Substitutions in a nanobody against an FeS cluster biogenesis domain-containing protein

The nanobody covers a surface of this FeS cluster biogenesis domain-containing protein built from a short hydrophobic helix, nearby strands, and loops rich in glycine and polar residues. All structures and outcomes here are model predictions, untested by experiment.

Target: MSVNISDFAAKQIAKILAGQPGKIALRISVEGGGCSGFSYKYDLVSENKEDDFIIKKDGAVVFIDSISLPFMEGAEIDFVDDLMGQSFQIHNPNARSSCGCGVSFSI

Starting nanobody: QVQLQESGGGLVQAGGSLRLSCAASGTVSDISSDGWYRQAPGKQREWVAGIYSSGSTKYADFVKGRFTISRDNAKNTVFLQMNSLKPEDTAVYYCNRAYYSGGEPRAPWGKGTQVTVSS

Structure prediction before any mutation:
Amino acid sequence: MSVNISDFAAKQIAKILAGQPGKIALRISVEGGGCSGFSYKYDLVSENKEDDFIIKKDGAVVFIDSISLPFMEGAEIDFVDDLMGQSFQIHNPNARSSCGCGVSFSI
Amino acid sequence: QVQLQESGGGLVQAGGSLRLSCAASGTVSDISSDGWYRQAPGKQREWVAGIYSSGSTKYADFVKGRFTISRDNAKNTVFLQMNSLKPEDTAVYYCNRAYYSGGEPRAPWGKGTQVTVSS
């Protein structure tokens, strides 16, 4: 819909939350300061904000704040476990550029 | 800073049309996108349509060709033409402008305009 979570990412988020008593969701935010204008921030949180967009899938709970949501429309949250390590990756089909760090973009 | 005001909502019969307007005040140079969202009672706000700085447009699957987003840059106004309206389209419609200012993402929302589609 507005923001999607892949099956693999949902499984990983659920696993992370199960290992962190008192944390109820993964918050994903956009913030400034990336080389392309803004980047993603990931936080485990114990409460939601009033205007949060909430995604629940297969035991995963993700919060996206009202400022971040418009920047993430149509994005898919994925999780990659390869030889370089484990990380969340966000596939934003509207990204116009990215920086060499791999976590910043502008749309 | 940007302030948004929606207008054009109202009561319409199923199958009818409405044209929503989103007048933006304030000038910013780094607009990423403008969008329309809607929120029905008891539901989360859901994305309807977006228009990006490139001019490209995208729509939620439920739109199915019935709505058209457009932008008049000279008037600093974004529109949503809604045709073939269904009772399921009843909601408060909000516009949003996503932009980058002073190193920070900004995403002001309008106050919303009520659209009611009677069966």

Numbering is sequential along each chain, not by an antibody scheme. Substituted residues are the nanobody's, and the partners they touch are the target's.

1. The first step puts glutamate in place of Ser53, which has no steady contact, and alanine in place of Arg106, which grazes target Phe71. Predicted binding falls far behind that of the starting design. No reliable binding mode emerges, and such sparse original contacts do not explain why.

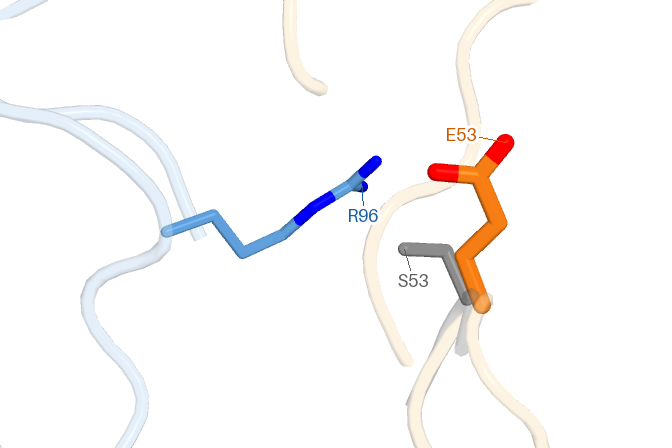
Glutamate in place of Ser53 near target Arg96, with the old side chain gray, the new one orange and target residues blue. The close-ups each come from a single predicted structure, whose polar contacts are dashed; the text follows the consensus of the predictions, so the two can differ.

2. Leucine goes in place of Lys58, aspartate in place of Ala98 and tyrosine in place of Arg106. Ala98 rests on target Phe71, while Lys58 brushes Pro93 and Arg106 brushes Phe71. The variant is predicted to be strongly affinity-reducing. Its placement is uncertain, perhaps because burying a charge against an aromatic ring is costly.

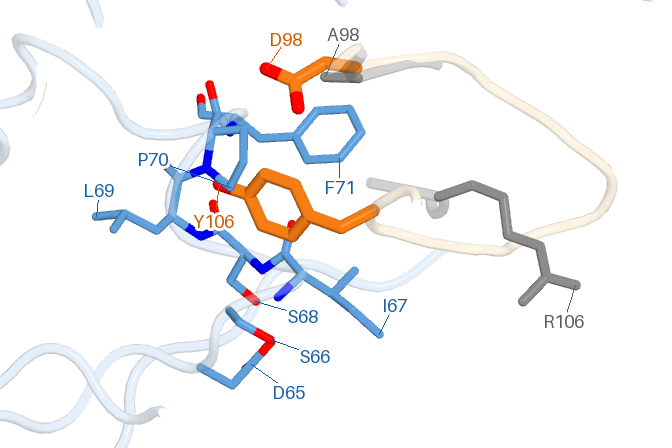
Aspartate in place of Ala98 and tyrosine in place of Arg106, with target Asp65 through Phe71.

3. Next come alanine in place of Tyr100, which lies against target Gly37, and serine in place of Pro105, which meets Val30, Glu31 and Phe71. With these substitutions, predicted binding goes down sharply. No convincing complex forms; losing both rings probably removes packing surface and loosens CDR3.

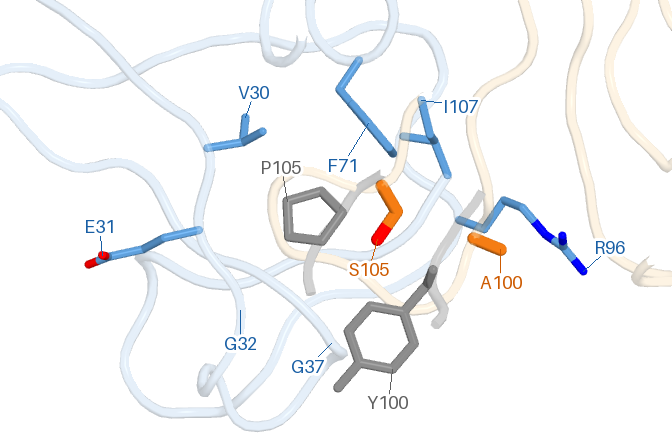
Alanine in place of Tyr100 and serine in place of Pro105, with target Val30, Glu31, Gly37 and Phe71.

4. This step tries tyrosine in place of Ser32, which skims target Phe71 and Ile107, and arginine in place of Lys58, which skims Pro93. The model indicates a large improvement, and the variant becomes the current lead. Tyr32 packs against Phe71 and Asn94, hydrogen-bonding to their backbones and to Asn92. Arg58 makes only glancing contacts, so the ring filling space beside Phe71 is the likelier cause, though neither substitution is tested alone.

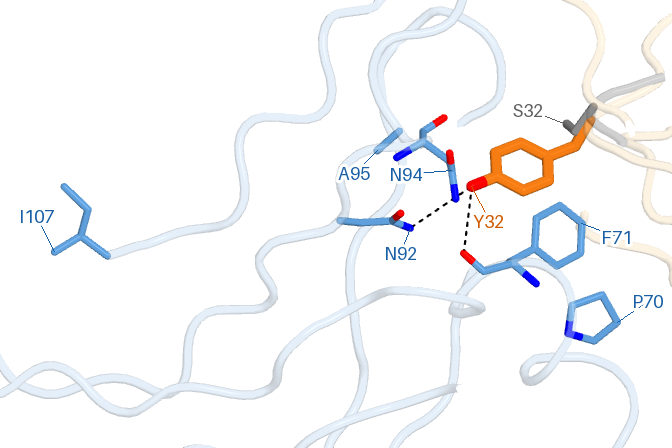
Tyrosine in place of Ser32, with target Phe71, Asn92 and Asn94.

5. Asparagine goes in place of Ser33, phenylalanine in place of Tyr100 and aspartate in place of Ser101. Ser33 grazes target Pro70, Tyr100 now sits against Phe38 and Phe71, and Ser101 has no steady partner. The combination seems to help predicted binding and becomes the current lead. Asn33 hydrogen-bonds to the Pro70 backbone, Phe100 adds Gly37 and Arg96 to the ring's partners, and Asp101 stays free. These gains apparently outweigh lost hydrogen bonds from nanobody Tyr32 to Phe71 and Asn92, and from nanobody Tyr37 to Glu73.

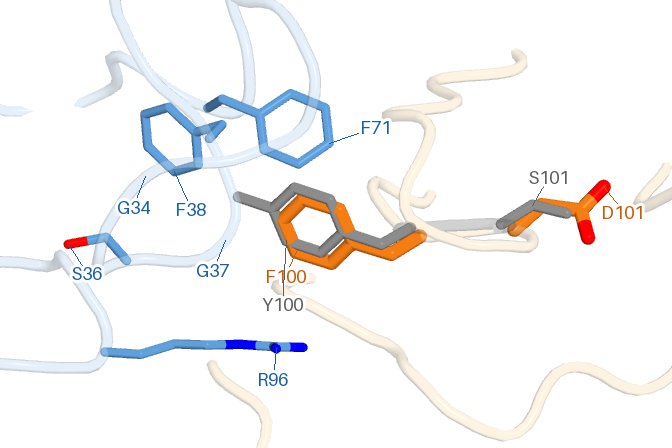
Phenylalanine in place of Tyr100 and aspartate in place of Ser101, with target Gly37, Phe38, Phe71 and Arg96.

6. Here the substitutions are proline in place of Tyr52, which hydrogen-bonds to target Glu73 and Asn94, and serine in place of Tyr99, which brushes Phe71. Computed binding trails the current lead by far. The nanobody finds no dependable orientation. Proline cannot supply those hydrogen bonds and may distort CDR2.

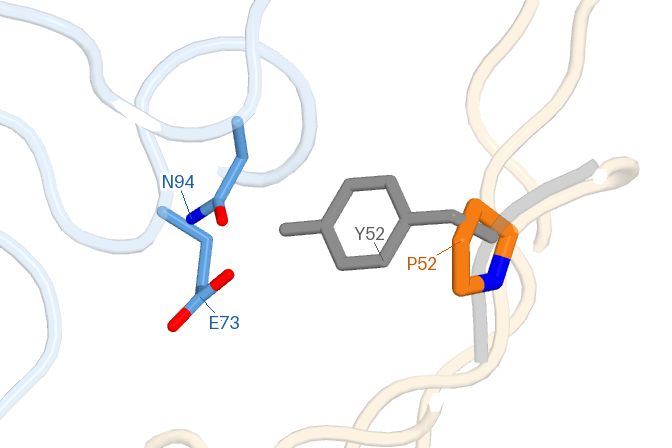
Proline in place of Tyr52, with target Glu73 and Asn94.

7. Aspartate goes in place of Asn96, which rests on target Pro70, and serine in place of Phe100, which contacts Gly37, Phe38, Phe71 and Arg96. The prediction classes the pair as strongly affinity-reducing. The complex is poorly defined, plausibly because a charge meets the nonpolar helix just as an aromatic anchor disappears.

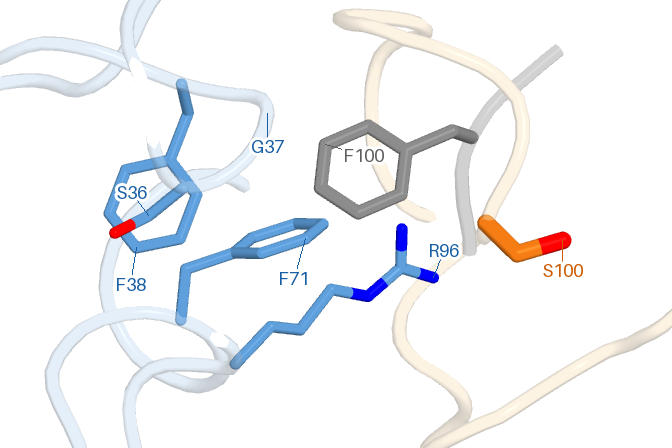
Serine in place of Phe100, with target Gly37, Phe38, Phe71 and Arg96.

8. This step puts serine in place of Asn33, which bonds to the target Pro70 backbone, and leucine in place of Pro105, which covers Val30, Glu31 and Phe71. Expected binding goes down. Leu105 also reaches Gly32 and Phe38, and nanobody Tyr32 regains hydrogen bonds, but Ser33 loses its bond and nanobody Ala107 leaves Pro70. A weaker hold on Pro70 may be responsible.

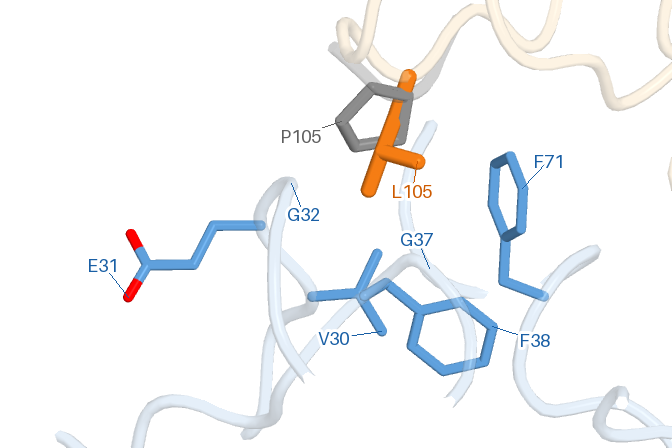
Leucine in place of Pro105, with target Val30, Glu31, Gly32, Phe38 and Phe71.

9. Isoleucine goes in place of Asp30, tyrosine in place of Phe100 and serine in place of Gly103. Asp30 forms a salt bridge with target Arg96, Phe100 lies against Phe38 and Phe71, and Gly103 skims the glycine-rich loop. The model indicates a large impairment. The salt bridge vanishes, Tyr100 and Ser103 only graze that loop, and nanobody Tyr32 loses Phe38 and its Asn94 bond. Tyr100 served in earlier leads, so the lost charge pair or stiffer CDR3 may contribute.

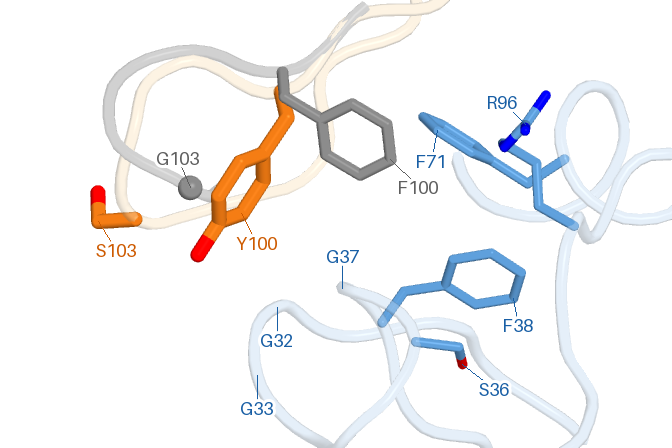
Tyrosine in place of Phe100 and serine in place of Gly103, with target Gly32, Gly37, Phe38 and Phe71.

10. Next are leucine in place of Tyr32, glutamine in place of Tyr52 and valine in place of Asn96. Tyr32 contacts target Phe38, Phe71 and Asn94 through Arg96; Tyr52 bonds to Glu73 and Asn94; Asn96 meets Pro70. The set seems binding-neutral in the model, and the current lead stays. Leu32 keeps only Phe71, Gln52 makes faint contact, and Val96 retains Pro70. New hydrogen bonds may compensate, from nanobody Asn33 to Asn94 and from nanobody Tyr37 and Arg58 to Glu73.

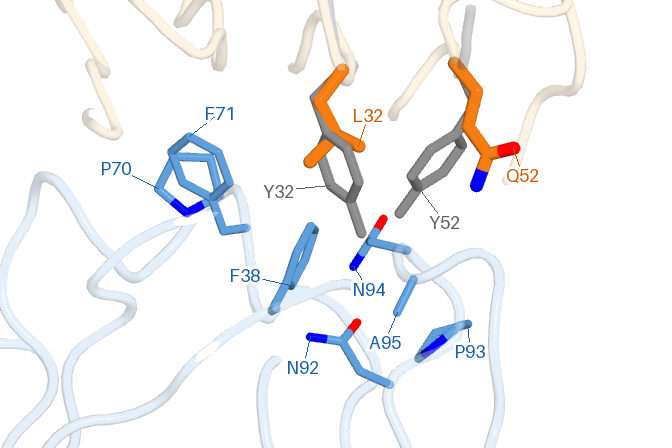
Leucine in place of Tyr32 and glutamine in place of Tyr52, with target Phe38, Phe71, Pro93 and Asn94.

11. Valine goes in place of Tyr52, the partner of target Glu73 and Asn94, with arginine in place of Tyr99 and lysine in place of Arg106, both at the fringe of Phe71. Predicted binding lags far behind the current lead. No trustworthy arrangement appears. Since step 10 tolerates losing Tyr52, the cause may be a nonpolar replacement there or the CDR3 substitutions.

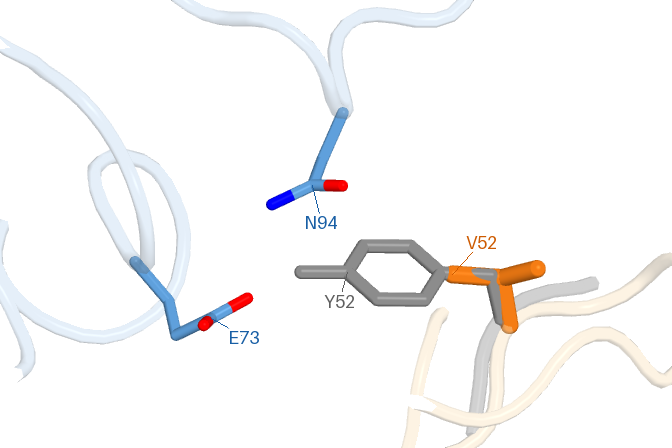
Valine in place of Tyr52, with target Glu73 and Asn94.

12. This step tries aspartate in place of Tyr32, which lies against target Phe38 and Phe71, and phenylalanine in place of Ala107, which fits against Ile67 and Pro70. The computed classification is strongly affinity-reducing. The nanobody's position is unresolved. Aspartate probably suits the aromatic patch poorly, and phenylalanine may crowd the helix.

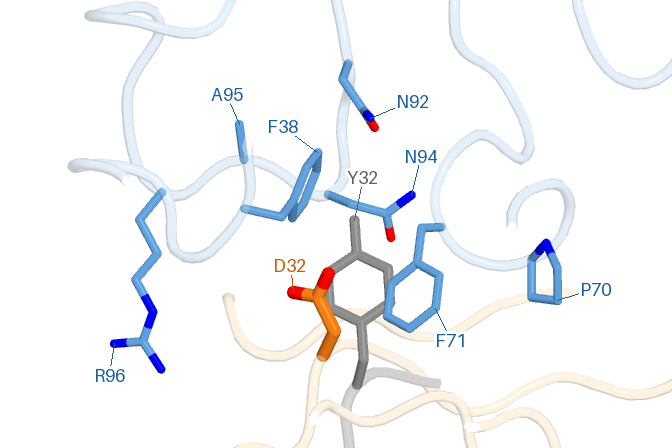
Aspartate in place of Tyr32, with target Phe38, Phe71 and Asn94.

13. Leucine goes in place of Tyr32, which spans target Phe38, Phe71 and the Asn94 loop, and serine in place of Asn33, which bonds to Pro70. Modelled binding goes down. Leu32 holds only Phe71, Ser33 disengages, and nanobody Phe100 loses Arg96. Ser33 also accompanies the decline in step 8, whereas Leu32 is tolerated in step 10, suggesting that Asn33 matters.

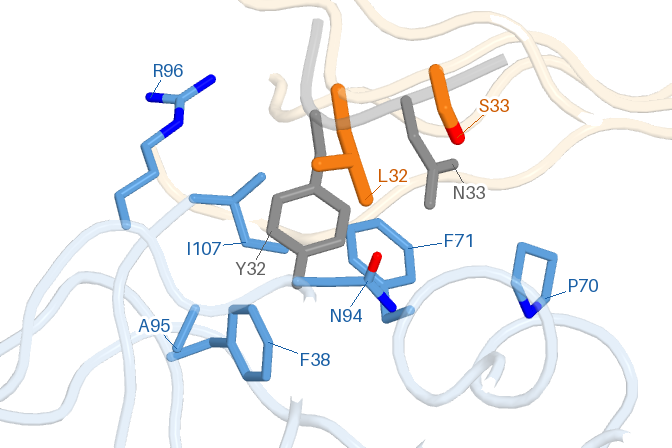
Leucine in place of Tyr32 and serine in place of Asn33, with target Phe38, Pro70, Phe71 and Asn94.

14. Here tyrosine goes in place of Phe100, serine in place of Glu104 and isoleucine in place of Ala107. Phe100 meets target Phe38 and Phe71, Glu104 brushes Gly32, and Ala107 meets Ile67 and Pro70. A large impairment is predicted. No clear binding mode remains; as in step 12, bulk at position 107 is a plausible cause.

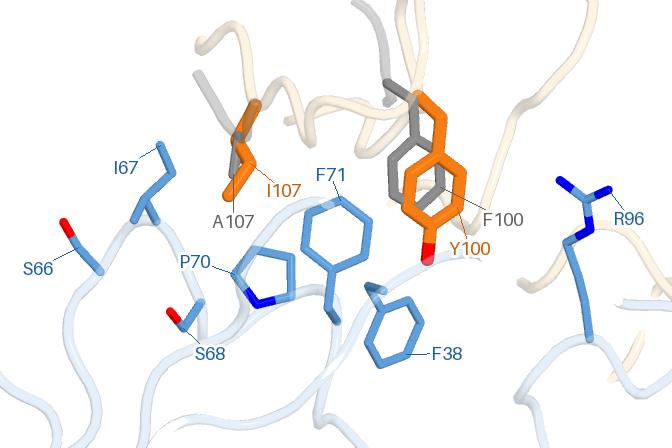
Tyrosine in place of Phe100 and isoleucine in place of Ala107, with target Phe38, Ile67, Pro70 and Phe71.

15. Alanine goes in place of Tyr32, arginine in place of Tyr99 and glycine in place of Ala107. Tyr32 packs against target Phe71, Tyr99 grazes it, and Ala107 touches Ile67 and Pro70. The set seems to hurt predicted binding badly. The fit is uncertain, perhaps because trimming positions 32 and 107 leaves the helix poorly covered.

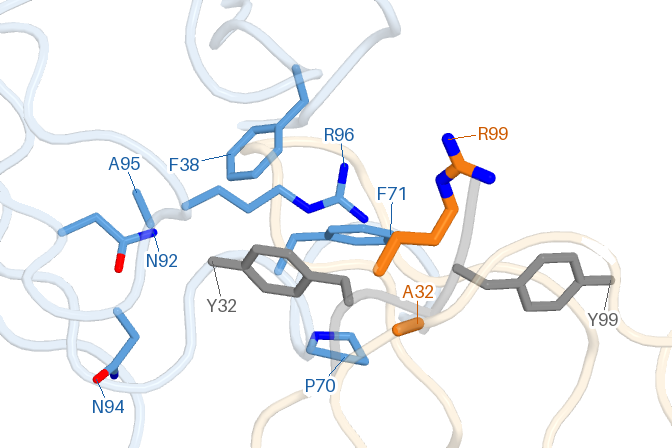
Alanine in place of Tyr32 and arginine in place of Tyr99, with target Phe38, Phe71 and Asn94.

16. Tryptophan goes in place of Ala98, which sits on target Phe71, and proline in place of Phe100, which spans Gly37, Phe38, Phe71 and Arg96. Expected binding falls far short of the current lead. The model cannot place the variant with confidence. Tryptophan may overfill a tight site, while proline removes aromatic packing and constrains the loop.

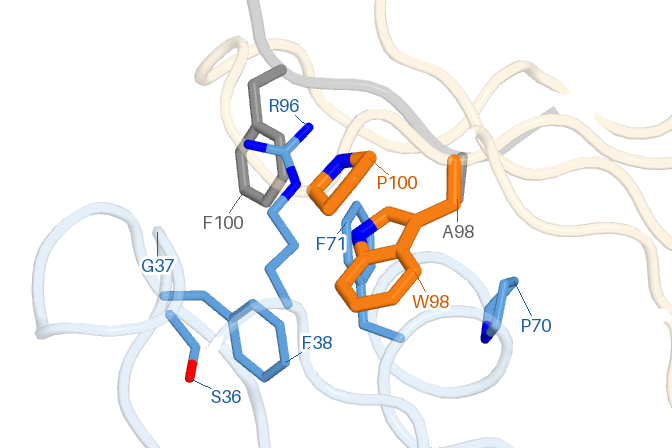
Tryptophan in place of Ala98 and proline in place of Phe100, with target Phe38, Pro70 and Phe71.

The best design is that of step 5, carrying Tyr32, Asn33, Arg58, Phe100 and Asp101. It is predicted to bind far better than the start, with moderate confidence in its interface.

Final nanobody: QVQLQESGGGLVQAGGSLRLSCAASGTVSDIYNDGWYRQAPGKQREWVAGIYSSGSTRYADFVKGRFTISRDNAKNTVFLQMNSLKPEDTAVYYCNRAYFDGGEPRAPWGKGTQVTVSS

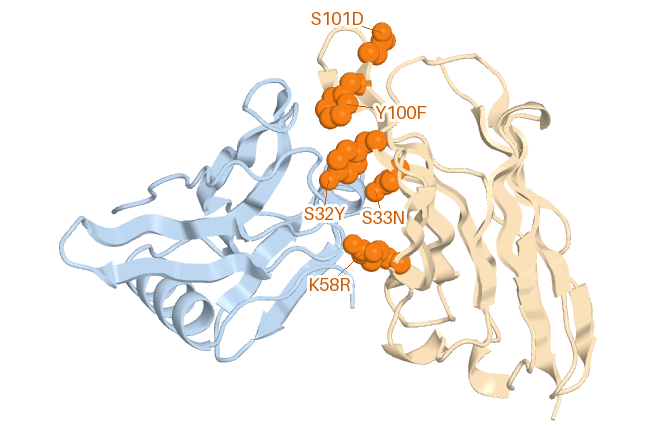
The final complex, with the target pale blue, the nanobody pale orange and substituted side chains as orange spheres.

The predictions favor a binder that surrounds target Pro70 and Phe71 and reaches Phe38. That means aromatic rings at nanobody positions 32 and 100, although leucine at 32 can be accommodated, along with proline at 105 and small alanines at 98 and 107. Polar partners complete the interface: nanobody Asn33 for the Pro70 backbone, Asp30 for Arg96, Tyr52 for Glu73 and Asn94, and Arg58 for Asn94. Framework Tyr37, Gln44, Trp47 and Trp109 extend it over target Leu69, Phe53, Glu73 and Ser66. Because every step combines substitutions, these preferences are inferences. The predictions argue against acidic residues facing the helix at nanobody positions 32, 96 and 98, bulk at 98 or 107, and small side chains in place of the rings at 32 and 100.